# Shaping a minibinder against D-ribose pyranase

The target is a bacterial D-ribose pyranase, or possibly one domain of it. Its site is an exposed β-strand edge flanked by helices and loops.

Target sequence: MRIHHLTLNCIIATLLAVCVSCQQQASSDNSPQNWRDRLRQELPALGHRNWIVVADSAYPKQSAPGIETVVTGAQQLDVLKEVLEAIDSASHIRAVVMLDQELDNVDEADAPGISEYRQTLQKLLSNNTTKVMLHEEIISELDEGSKLFNVLLLKTNMTIPYTSVFLQLDCGYWDAESEARLRDALK

Starting minibinder, 64 residues: MDLLRMAMEIRRRRGRNIKHFILLRDGVEREFIFKYEDGRLREVIVRREDREGNRSERRFDINQ

All structures and outcomes here are computed predictions, and none was measured.

At the start, the binder's first strand pairs with target T130 and V132 through backbone hydrogen bonds. Binder R14 forms a salt bridge with target D104, and binder E29 forms another with target K131. Each step edits the template, meaning the best design so far.

## The paired strand and its surroundings

What does L24E do in the binder's first strand? It ranks far worse. Leucine lay against target M133, its backbone bonded to V132. With glutamate, the binder cannot be reliably placed, leaving the cause open.

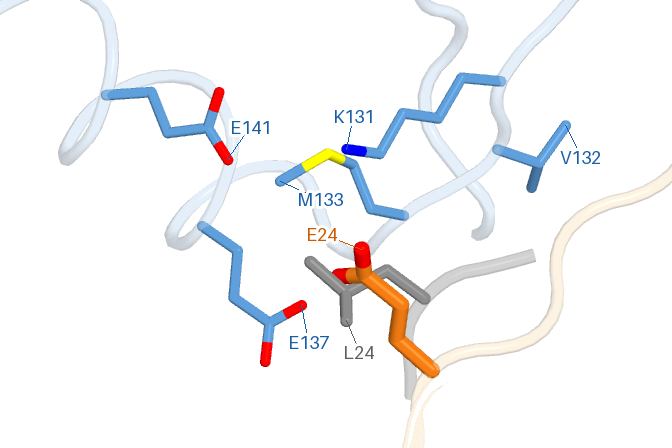
L24E overlaid on the earlier pose, with the old side chain gray, the new one orange, and target K131, V132, M133, E137 and E141 blue. Here and below, any dashes link polar atoms that lie close in one sampled model; the text goes by what most predictions agree on, which may be fewer bonds.

How about R14P in the first helix, with E29T in the second strand? The pair is predicted to diminish binding sharply, and no dependable pose emerges. The partners of target D104 and K131 are both removed, and proline tends to disrupt helices, so either edit could be responsible.

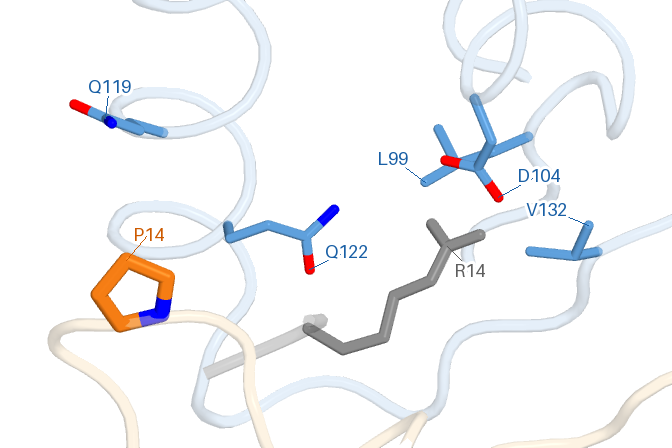
R14P overlaid on the earlier pose, near target L99, D104 and Q122.

Does I18M, in a binder loop, matter? It is computed to be highly unfavorable. Isoleucine only grazed target S126, which does not explain why the placement becomes uncertain.

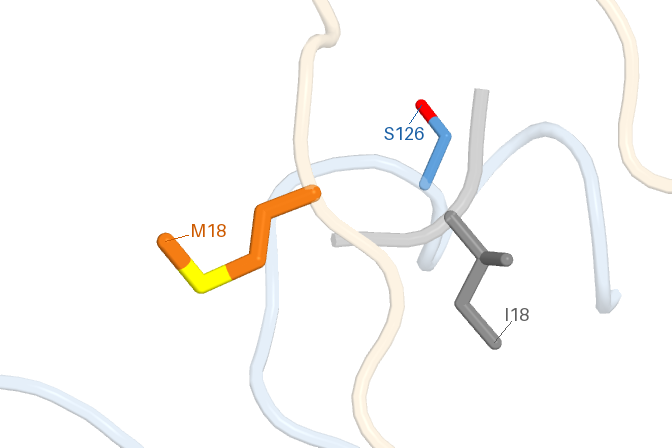
I18M overlaid on the earlier pose, beside target S126.

And the same exchange in the first strand, I22M? It is far inferior by the score, with no settled pose. Isoleucine rested on target T129 and K131, its backbone paired with T130 and V132. Its β-branched shape favors strands and may support that pairing.

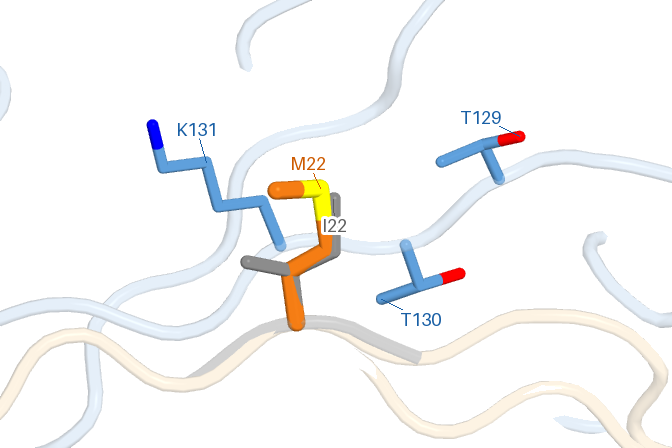
I22M beside target T129, T130 and K131.

## Around the first helix

What happens with R14Y? It is predicted to bind better and becomes the template. Tyrosine exchanges the salt bridge with target D104 for packing against L99 and V132. Binder R13 takes over D104, while binder K19 loses its hydrogen bond to target N127. The benefit plausibly comes from covering nonpolar surface while keeping the acid paired.

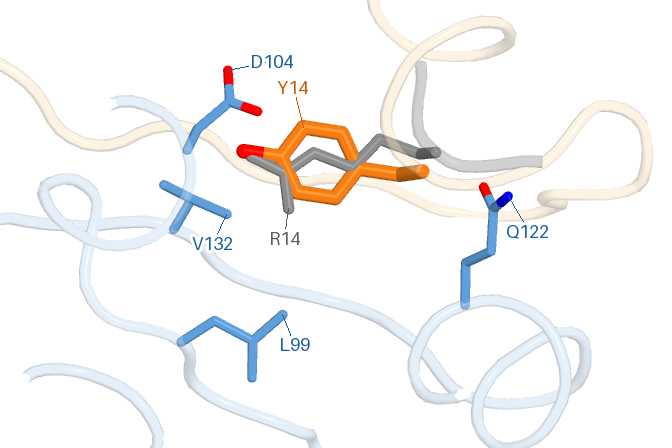
R14Y among target L99, D104, Q122 and V132.

What follows from combining R13K and I22Q? The design ranks far worse and lacks a trustworthy pose. Lysine keeps the charge that paired with target D104 but has less reach, while glutamine removes β-branching from the paired strand. Their effects cannot be separated.

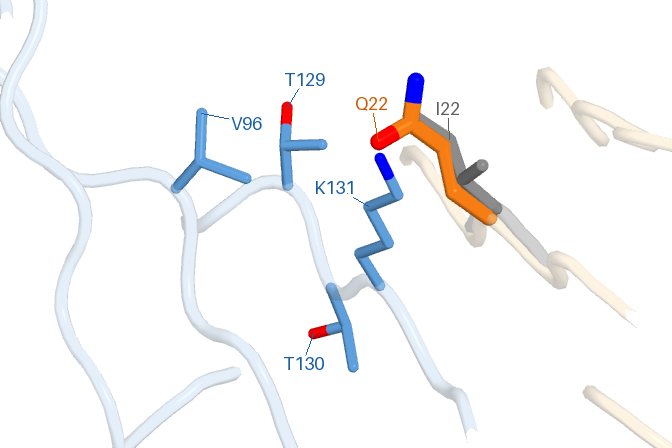
I22Q overlaid on the earlier pose, near target T129, T130 and K131.

How does R13E fare alongside the strand edit R25N? Predicted binding is much worse, and the complex is left unresolved. Binder R25 hardly reached target Q101, whereas R13 bridged to target D104. Repulsion between the new glutamate and D104 is a reasonable suspicion, though unproven.

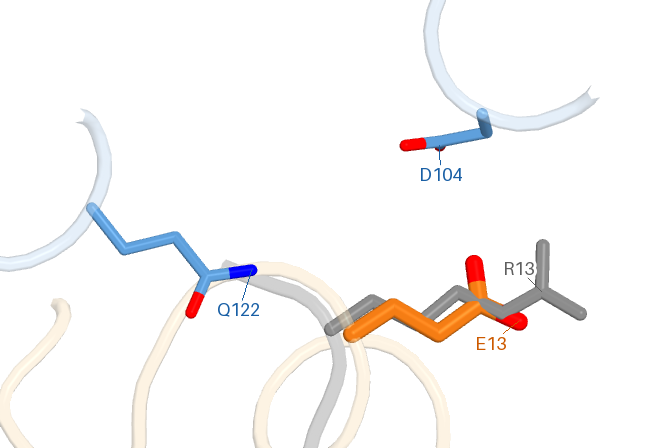
R13E near target D104 and Q122.

What about I10K, a turn earlier in the helix? It is computed to be strongly unfavorable, with no reliable placement. Isoleucine had no lasting contact with the target, so the contacts offer no explanation.

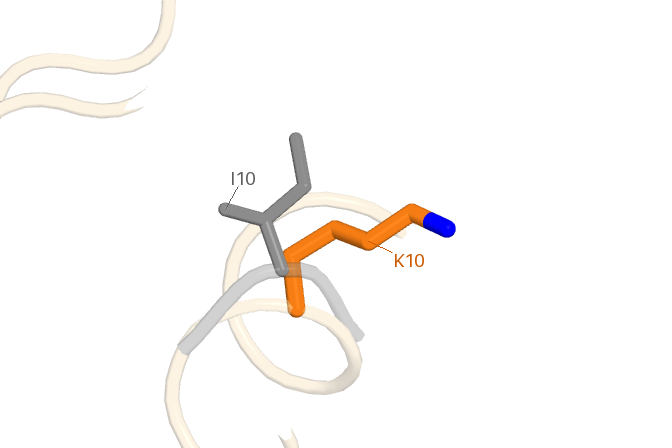
I10K, with no target residue close enough to draw.

## Strand position 24 and the helix face

What does L24E do now that the template carries Y14? It is predicted to boost binding and is carried forward. Glutamate keeps leucine's contact with target M133 and the backbone bond to V132, and adds packing and a salt bridge with K131. Binder R25 also gains a hydrogen bond to target Q101 and leans on L134.

These gains apparently outweigh having binder E24 near the target acids E137 and E141, and binder D26 near target E137. The same edit ranked far worse before R14Y, so its value depends on the rest of the binder.

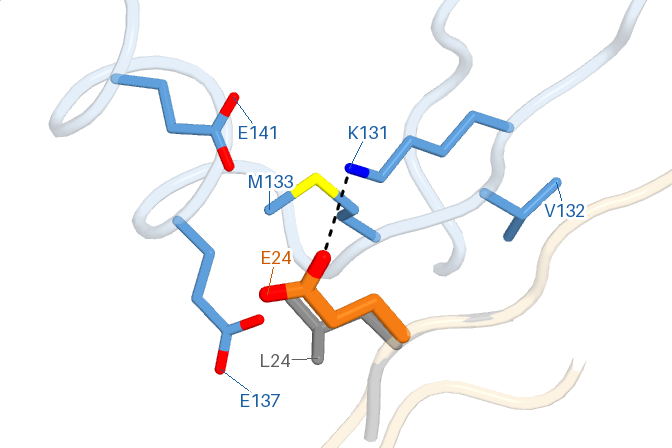
L24E among target K131, V132, M133, E137 and E141.

Where do I10K and R13N together leave this template? They rank far below it, without a convincing pose. Asparagine cannot reproduce arginine's salt bridge to target D104, though lysine at position 10, previously out of steady contact, may also be to blame.

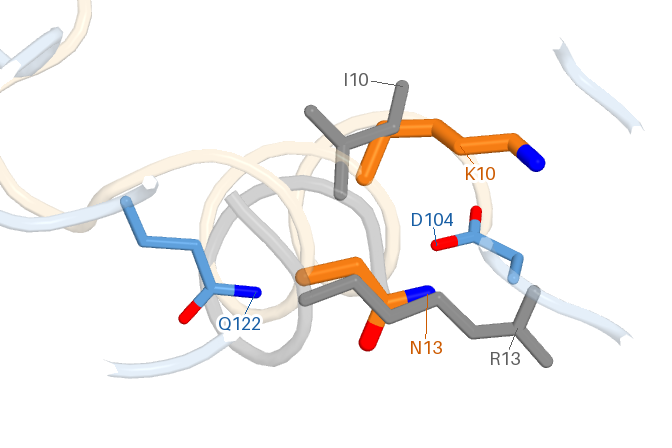
R13N and I10K near target D104 and Q122.

And I10K alone on this template? It is predicted to bind far worse. Neither isoleucine nor lysine steadily touches the target, so the cost may lie within the binder.

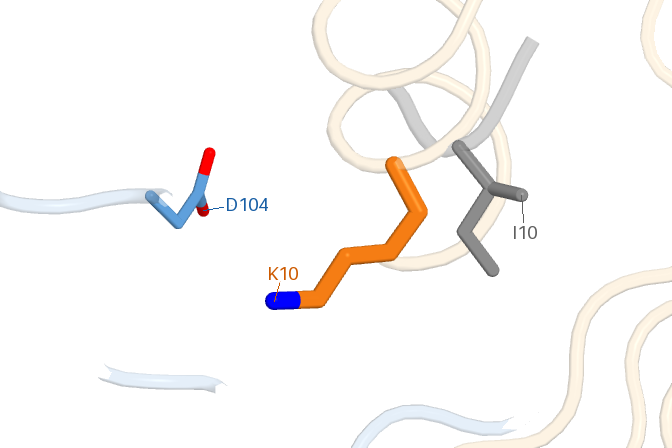
I10K with target D104.

What comes of pairing Y14R with E24H? The result is far inferior by the score. Arginine bridges to target D104 but gives up tyrosine's packing on L99 and V132. Histidine keeps the strand pairing and packing, without the salt bridge to target K131. Binder R13 also loses target D104, and binder R25 loses target Q101 and L134. Either edit could drive these losses.

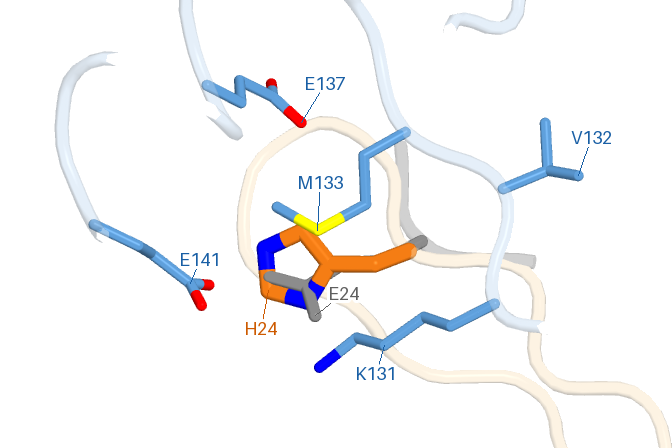
E24H beside target K131, V132 and M133.

How does Y14Q do by itself? It greatly diminishes predicted binding. In this template, tyrosine covers target L99 and V132 and hydrogen-bonds to D104, while glutamine offers only a backbone hydrogen bond with Q122. Hydrogen bonds from binder G15 to target Q122 and binder R25 to target Q101 vanish, although binder D26 gains one with target E137. The ring's broad surface seems hard to replace.

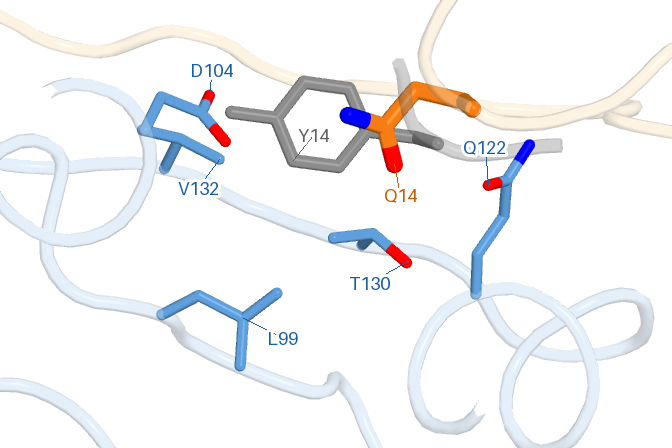
Y14Q among target L99, D104, Q122 and V132.

What if I10K comes with R11W next door? The pair ranks far better and becomes the template. The pose shifts, and K10, unlike the isoleucine before it, lies against target D104 and forms a salt bridge. Binder R13 moves from target D104 to bridge with D107 and rest on R118. Binder Y14 leaves target L99 and V132 for L103.

At position 11, arginine only brushed target Q122, and tryptophan makes no steady contact. Yet I10K alone ranked far worse on the same template, so W11 matters, perhaps by changing how the helix sits. Whether it would help without K10 is untested.

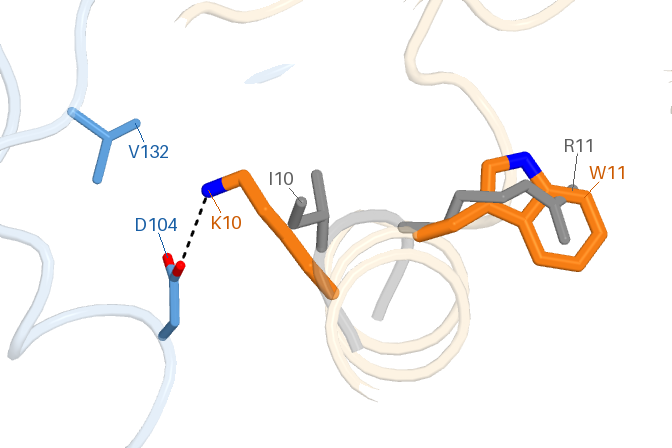
I10K and R11W with target D104 and V132, the old binder overlaid on the new pose.

## Across the strand, loop and helix

What does L23Y do in the paired strand? It is predicted to bind worse. Leucine touched target Q101 and V132. Tyrosine stays against Q101 and hydrogen-bonds to it but leaves V132, and binder R25 loses its own bond to target Q101. The edit appears merely to swap hydrogen bonds while sacrificing nonpolar contact.

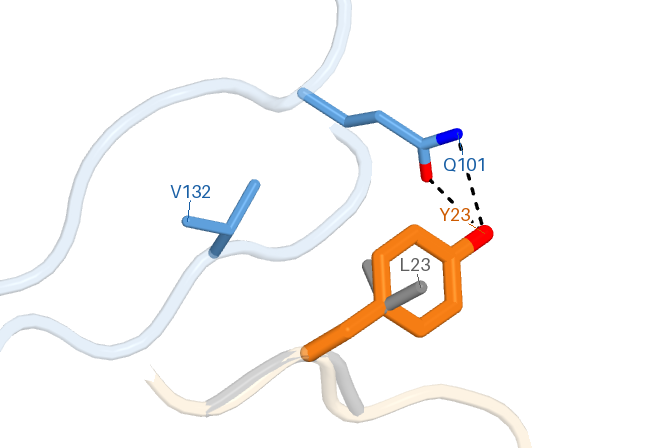
L23Y beside target Q101 and V132.

How do I18R and I22Q fare together? They are computed to be very unfavorable, and the pose is uncertain. Binder I18 had settled against target Q122, while binder I22 paired with the target strand and touched K131. Long polar side chains may suit these places poorly, but neither edit is isolated.

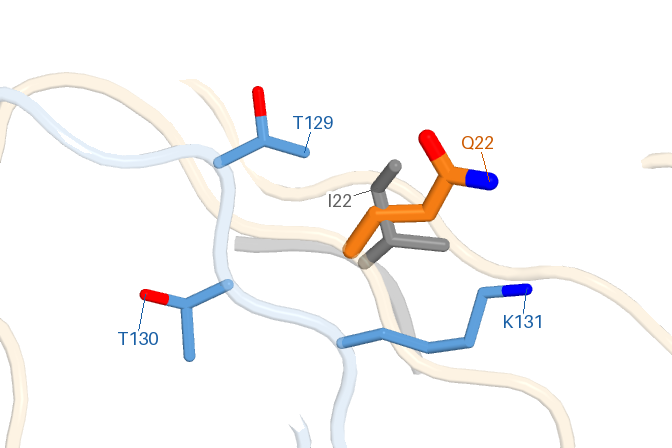
I22Q overlaid on the earlier pose, beside target T129, T130 and K131.

What if ring and acid trade places, through Y14E and E24Y? The design ranks far worse. Tyrosine 14 lay against target L103, D104, R118 and Q122, whereas glutamate packs only against Q122 and brings negative charge near D104. Binder R13 also loses its packing on target R118. Tyrosine 24 keeps the backbone pairing and touches target K131 and M133, with binder E29 taking over the salt bridge. The helix edit looks the more damaging, though that is an inference.

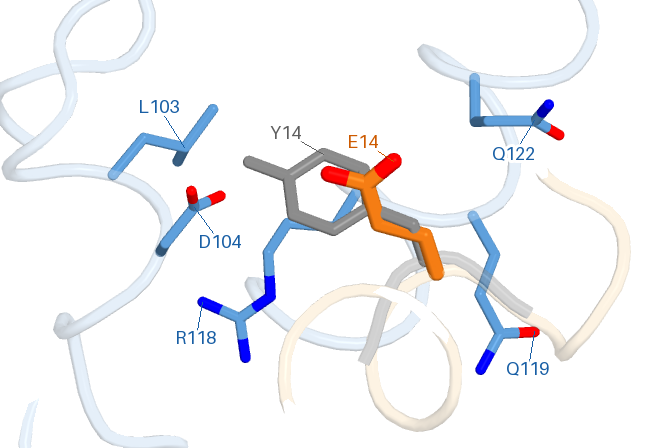
Y14E among target L103, D104, R118 and Q122.

## The whole interface

The best design carries I10K, R11W, R14Y and L24E. It ranks far better than the start, and its interface is predicted with confidence.

Final sequence: MDLLRMAMEKWRRYGRNIKHFILERDGVEREFIFKYEDGRLREVIVRREDREGNRSERRFDINQ

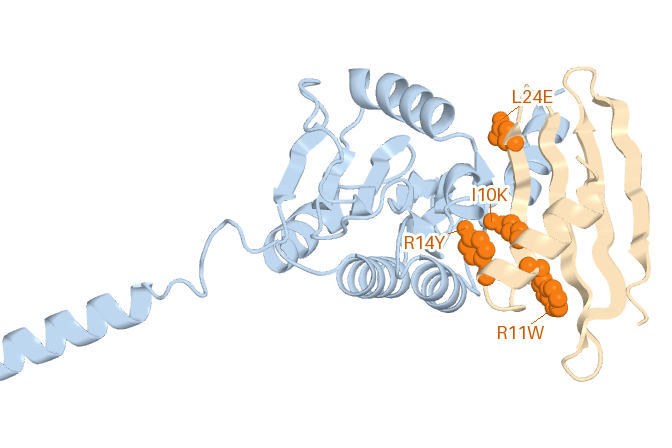
The final complex, with the target pale blue, the binder pale orange and side chains that differ from the start as orange spheres.

The predictions favor a binder strand paired with target T130 and V132. It carries β-branched I22, nonpolar L23 against target V132, and R25 reaching target Q101 and L134. An acid at position 24 suits target K131, but was favored only once Y14 was present.

On the helix, they favor an aromatic ring at position 14 and positive side chains at 10 and 13 facing target D104 and D107, provided that K10 comes with W11. They disfavor methionine at 18 or 22, tyrosine at 23 and glutamine at 14. Acids facing target D104 and replacements of binder R13 also look best avoided, although that evidence comes only from combined edits.